Engineer: The target is a DUF5071 domain-containing protein from Bacillales, possibly just one domain of it, and the binder is a nanobody, numbered sequentially along its chain.

Target: MDVRELIPEHKSDFERIEKLKNRDIESIRPIIPELMQWLQDSNWPIAFDVREILLPFNKDLLPHIRYVLNTSDGEWKYFLLTDFVSQLPKETIAELEHELIQITSNPSESDKYSEVDEAAQHILNSLYG

Starting design: EVQLVESGGGLVQPGGSLRLSCTTSTSNFDFVYLGWYRQAPGKQRELVASILLSGSTYYADSMKGRFTISRDNARNTVFLEMNNLTTEDTAVYYCNAFELLSGGGSAAYWGQGTQVTVSS

How does it sit?

Analyst: All the structures and binding effects here are computed, not measured. The nanobody lies across a mostly helical patch near the target's C-terminus. Its CDR2 meets target Glu97 and His98, while CDR1 rests on Ile101, Gln102 and Tyr128. CDR3 covers the surface from Ile101 to Ser105 and from Gln121 to Tyr128, and framework residues reach Gln102 and the loop residue Asn106.

Engineer: Take p.Tyr33Asp in CDR1: good idea or bad idea for binding?

Analyst: Bad idea; predicted binding drops sharply. Binder Tyr33 lies against target Ile101 and Gln102, and with aspartate there, no reliable pose emerges. A short, charged side chain beside the hydrophobic Ile101 probably gives up water without finding a partner in return.

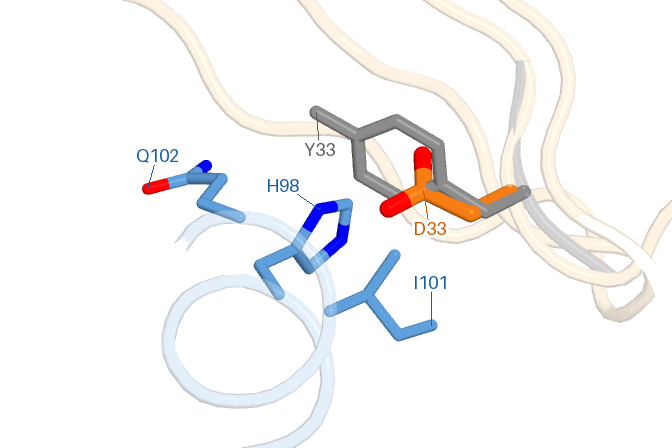
The p.Tyr33Asp mutation overlaid on the earlier pose near target His98, Ile101 and Gln102, with the old side chain gray, the new one orange and target residues blue. These views use one predicted model apiece and draw its polar contacts as dashes; the description keeps to bonds found in a majority of the models.

Engineer: Does p.Val32Ile + p.Tyr58Gly confer improved recognition of the target?

Analyst: Yes, predicted recognition improves, making this the best design so far. In CDR1, Val32 touches target Tyr128, and the longer isoleucine reaches Ile101 as well. In CDR2, Tyr58 rests on target His98, which glycine only grazes. Binder Tyr33 also gains a hydrogen bond to target Gln102. Fuller hydrophobic packing is a plausible reason, but the mutations come together, so neither can take the credit.

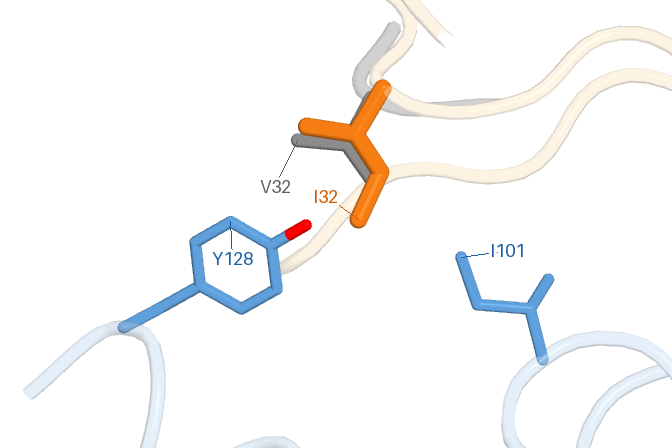
The p.Val32Ile mutation with target Ile101 and Tyr128.

Engineer: Would p.Leu52Ile + p.Phe98Asn + p.Ala108Leu make a stronger or a weaker candidate?

Analyst: Much weaker, the prediction suggests, and the complex has no dependable arrangement. Binder Leu52 normally sits on target Glu97 and His98, Phe98 spans Ile101, Thr104, Ser105 and Leu124, and Ala108 touches Ser105. Asparagine could leave that largely hydrophobic patch uncovered, and leucine could crowd Ser105, but the reshaped side chain at 52 might be enough alone.

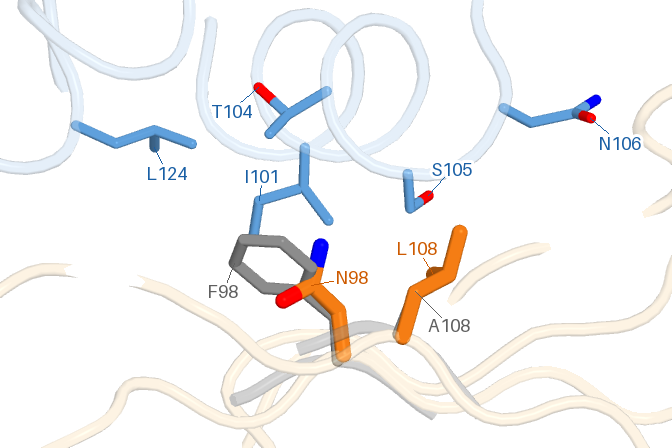
The p.Phe98Asn and p.Ala108Leu mutations overlaid on the earlier pose, with target Ile101, Thr104, Ser105, Asn106 and Leu124.

Engineer: Suppose someone swaps in p.Leu52Pro + p.Leu100Phe + p.Gly104Arg. Is that an upgrade?

Analyst: No, a large predicted downgrade, with no trustworthy pose. Besides altering Leu52, this design changes CDR3, where Leu100 leans on target Tyr128 and the backbone of Gly104 hydrogen-bonds to target Asn125. Proline restricts the backbone, phenylalanine adds bulk, and arginine may not suit a loop shaped around glycine. Any of them could be responsible.

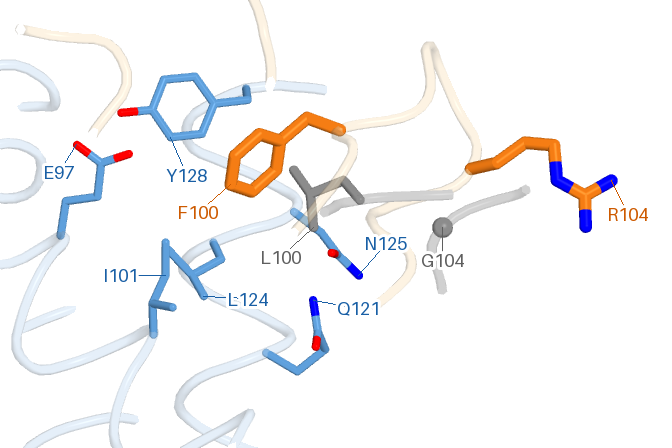
The p.Leu100Phe and p.Gly104Arg mutations with target residues including Gln121, Leu124, Asn125 and Tyr128.

Engineer: How would binding shift if the binder took on p.Leu52Ile alone?

Analyst: It is predicted to weaken greatly. Leucine's fit against target Glu97 and His98 gives way to no settled pose at all. Isoleucine is the same size and similarly hydrophobic, but branches nearer the backbone, so shape seems to matter here. This mutation could also account for the earlier result with p.Phe98Asn and p.Ala108Leu, leaving their effects unknown.

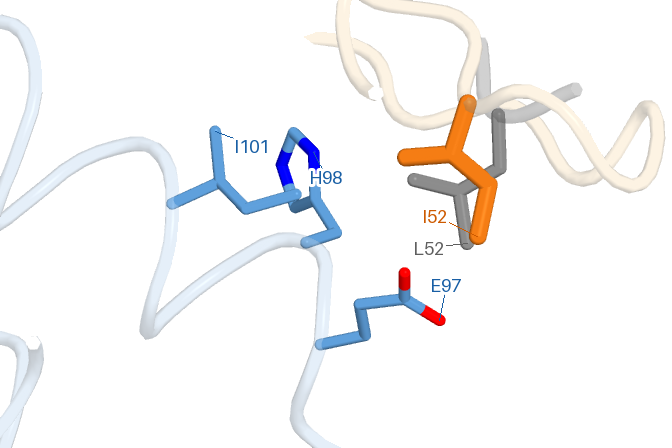
The p.Leu52Ile mutation with target Glu97, His98 and Ile101.

Engineer: And p.Tyr33Gly: good idea or bad?

Analyst: Good idea; predicted affinity rises, and this becomes the best design so far. Tyrosine's packing on target Ile101 and Gln102 and its hydrogen bond to Gln102 go, with glycine just brushing Ile101. Elsewhere, binder Arg45 gains a backbone hydrogen bond to target Asn106, Gly104 makes one to Gln121, and Leu100 reaches Leu124. Binder Ser50 loses a hydrogen bond to target Gln102, and Phe98 comes off Ser105. Removing the ring may let the nanobody settle more comfortably, without putting a charge beside Ile101 as aspartate does.

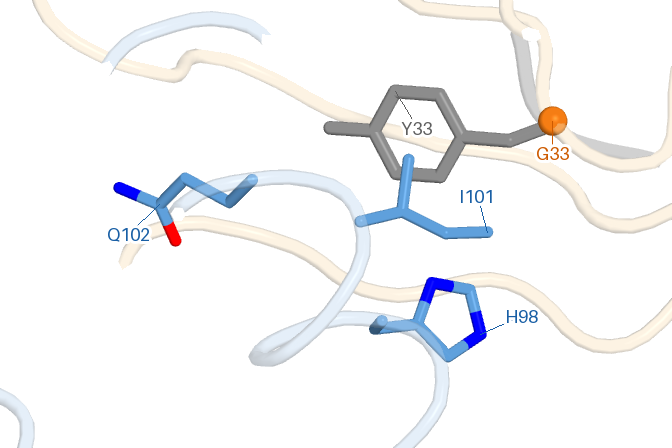
The p.Tyr33Gly mutation with target His98, Ile101 and Gln102.

Engineer: Does p.Ile32Arg + p.Ser56Tyr + p.Ser106Glu improve recognition?

Analyst: No, predicted recognition worsens greatly, and the nanobody moves to another site. Binder Ile32 had covered target Ile101 and Tyr128, while Ser56 hydrogen-bonded to His98 and Ser106 to Gln121. Now Arg32 meets target Ile7 and the Pro8 backbone, and Tyr56 lies against Pro33, His64 and Tyr67, hydrogen-bonding to His64. Binder Glu106 forms a salt bridge with target Arg16 but sits near the like charges of Glu5 and Glu9. The original site presumably cannot accommodate this combination of bulk and charge.

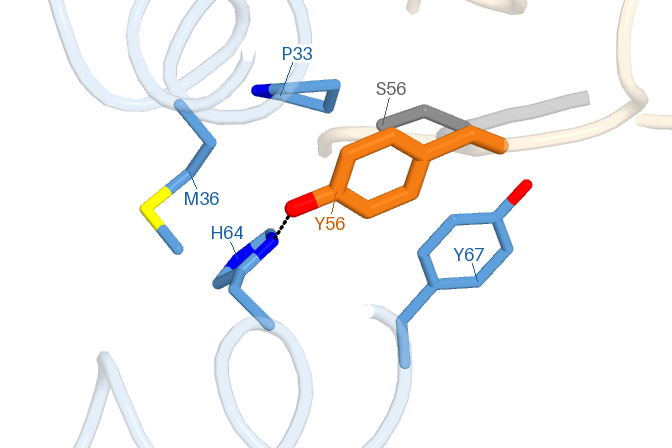
The p.Ser56Tyr mutation in superimposed binders, with target Pro33, Met36, His64 and Tyr67.

Engineer: Is p.Ser50Thr + p.Leu52Pro + p.Ala108Tyr a stronger or a weaker candidate?

Analyst: Far weaker in the prediction, which finds no convincing pose. Binder Ser50 hydrogen-bonds to target His98, right beside Leu52's contact, and Ala108 sits against target Ser105. Threonine keeps the hydroxyl but adds a methyl group, proline reshapes CDR2, and tyrosine needs much more room than alanine. Their effects cannot be separated.

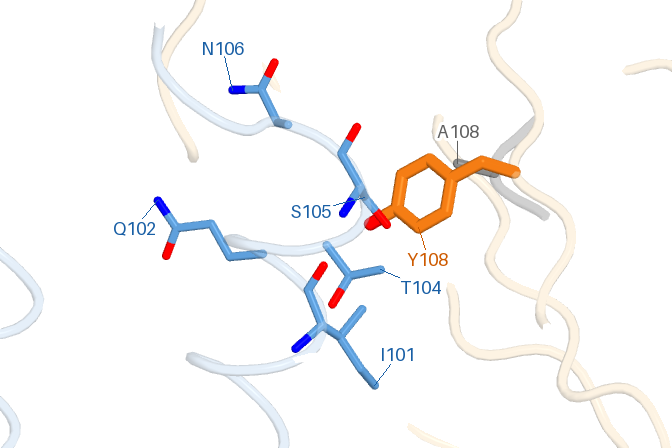
The p.Ala108Tyr mutation overlaid on the earlier pose, with target Ile101, Gln102, Thr104, Ser105 and Asn106.

Engineer: Suppose p.Ile51Gln + p.Ala108Tyr goes in. An upgrade?

Analyst: No, a steep predicted downgrade, again with an uncertain pose. Binder Ile51 hardly meets target His98, but this position usually points into a nanobody's core, where glutamine could unsettle CDR2. Alternatively, tyrosine may crowd target Ser105 where alanine fits. Each design with a bigger residue at 108 fares badly, though always alongside other mutations.

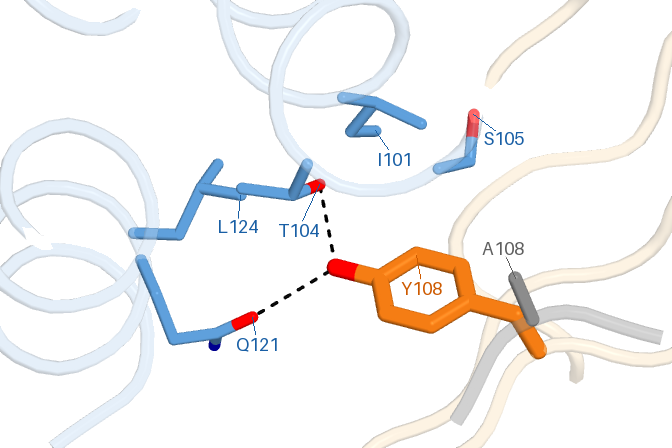
The p.Ala108Tyr mutation with target Ile101, Thr104, Ser105, Gln121 and Leu124.

Engineer: How would binding shift with p.Ser50Val?

Analyst: It is expected to weaken a great deal. Valine still rests against target His98, but has no hydroxyl to make serine's hydrogen bond. That suggests the histidine needs a small, well-placed polar partner here, and hydrophobic contact is a poor substitute.

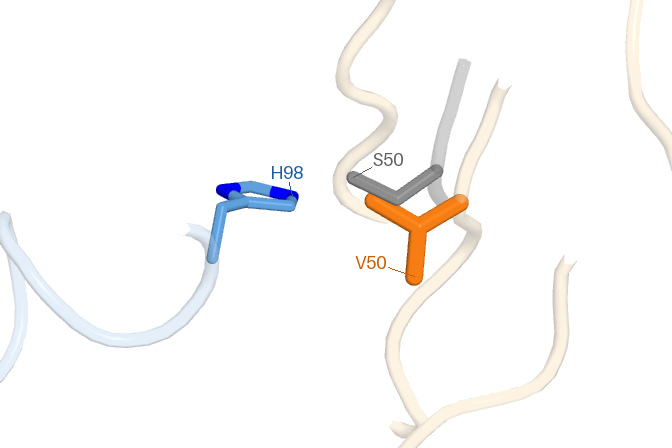
The p.Ser50Val mutation with target His98.

Engineer: What about p.Ile51Leu, good idea or bad?

Analyst: Neither, really. Predicted binding holds about steady, so the best design so far keeps Ile51. Both side chains make only glancing contact with target His98. This position probably supports the loop more than it grips the target, and a similar hydrophobic residue can do that job.

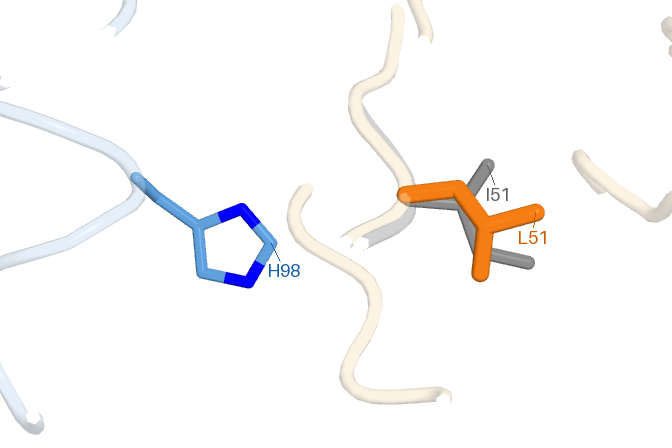
The p.Ile51Leu mutation with target His98.

Engineer: Does p.Ser50His give better recognition?

Analyst: No, computed recognition is far worse. Serine's hydrogen bond to target His98 goes, and no reliable pose remains. Histidine can make hydrogen bonds too, but its ring is probably too large to do so from the same spot. Together with valine, it suggests that both size and polarity matter.

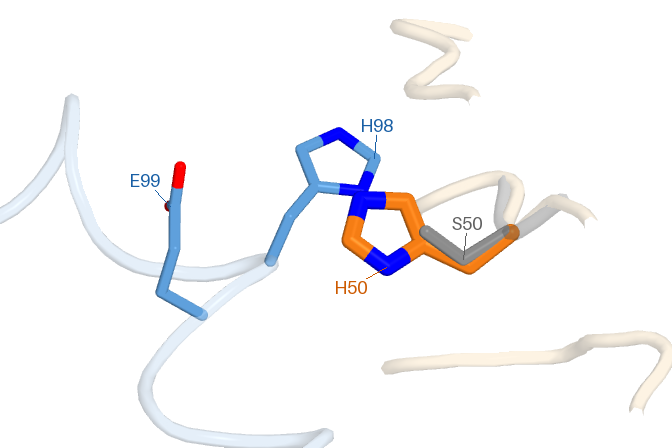
The p.Ser50His mutation overlaid on the earlier pose, with target His98 and Glu99.

Engineer: Would p.Gly33Asn be a stronger or a weaker candidate?

Analyst: Much weaker, by prediction. Glycine only skims target Ile101, and with asparagine the placement of the nanobody becomes uncertain. Asparagine resembles aspartate but is neutral, so charge alone seems not to explain the trouble at 33. A short polar group beside Ile101 may be the shared problem, since tyrosine can offer it a ring and glycine stays out of the way.

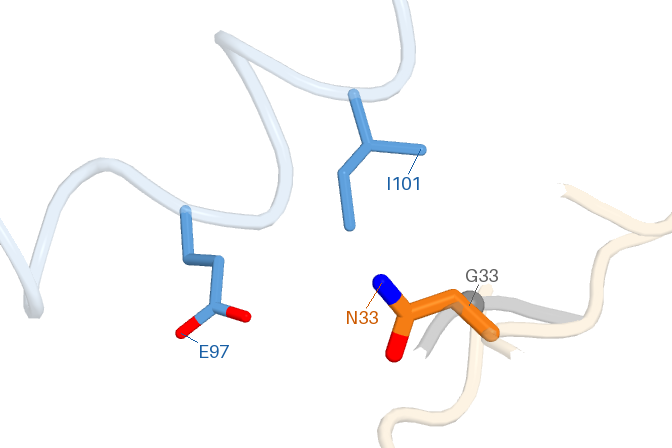
The p.Gly33Asn mutation overlaid on the earlier pose, with target Glu97 and Ile101.

Engineer: Suppose someone swaps in p.Phe29Ser + p.Asp30Val + p.Glu99Gln. Would that be an upgrade?

Analyst: Yes, a predicted upgrade, and now the best design so far. Binder positions 29 and 30 in CDR1 and 99 in CDR3 have no consistent contact with the target before or after, so contacts don't explain it. Shedding negative charge might help against this acidic target, or the loops might adopt their bound shape more readily. No single mutation can be credited.

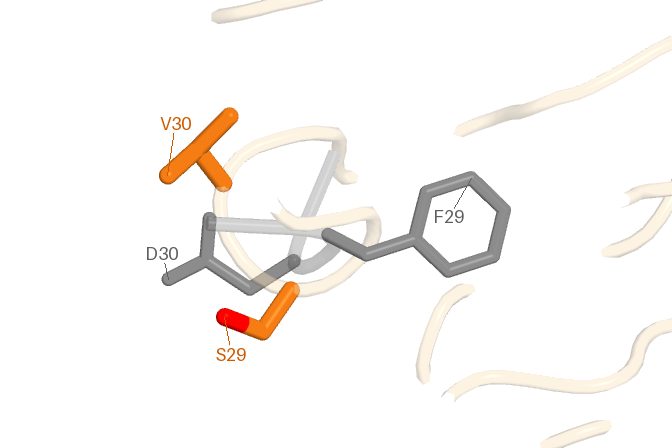
The p.Phe29Ser and p.Asp30Val mutations in superimposed binders, with no target residue near enough to draw.

Engineer: How would binding shift if the binder took on p.Leu52Pro by itself?

Analyst: The prediction is that it would weaken sharply. Proline still touches target Glu97 and His98, as leucine does. Binder Ser54 even gains a hydrogen bond to target Glu97, Tyr37 reaches Gln102, and Phe98 returns to Ser105. However, binder Ile32 loses target Ile101, and Trp110 leaves Ser105. The contacts alone don't clearly explain so large a drop. Like isoleucine, proline puts bulk near the backbone and may fail to reproduce leucine's fit.

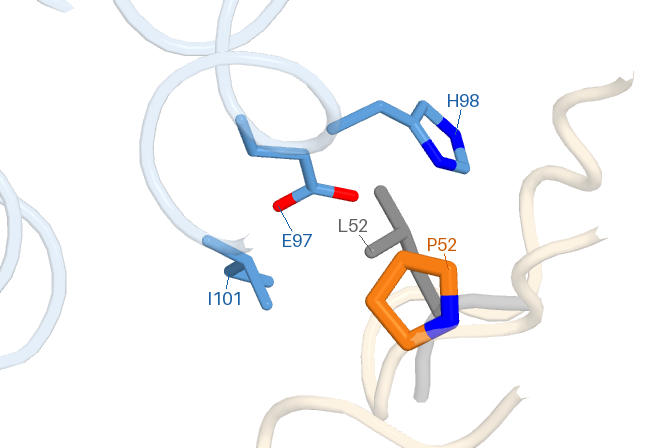
The p.Leu52Pro mutation with target Glu97, His98 and Ile101.

Engineer: Which design is best overall?

Analyst: The one carrying p.Phe29Ser + p.Asp30Val + p.Val32Ile + p.Tyr33Gly + p.Tyr58Gly + p.Glu99Gln. It is predicted to bind far better than the starting design, with a confidently modelled interface.

Final design: EVQLVESGGGLVQPGGSLRLSCTTSTSNSVFIGLGWYRQAPGKQRELVASILLSGSTGYADSMKGRFTISRDNARNTVFLEMNNLTTEDTAVYYCNAFQLLSGGGSAAYWGQGTQVTVSS

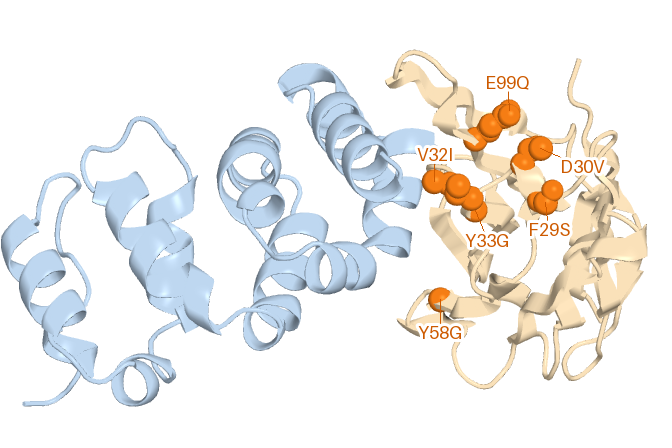
The whole final complex, with the target pale blue, the binder pale orange and side chains that differ from the start as orange spheres.

Engineer: So what does this target want from a binder?

Analyst: The predictions favor precise shapes around target His98: small hydrogen-bonding serines at binder positions 50 and 56, and leucine at 52, which also meets Glu97. Hydrophobic Ile32, Phe98 and Leu100 together cover target Ile101, Thr104, Leu124 and Tyr128. Binder Gly104 and Ser106 supply hydrogen bonds to the Gln121 and Asn125 region, and Ala108 fits against target Ser105. From the framework, Tyr37, Arg45 and Trp110 surround target Asn106, and Leu47 rests on Gln102. Of these positions, only 50 and 52 are probed by single mutations, so the others are less certain.

Glycine is favored at 33, the ring at 58 appears dispensable, and 51 accepts isoleucine or leucine. The predictions argue against aspartate or asparagine at 33, valine or histidine at 50, and isoleucine or proline at 52. More tentatively, they discourage bulk at 108 and large or charged replacements at 32, 56, 104 and 106.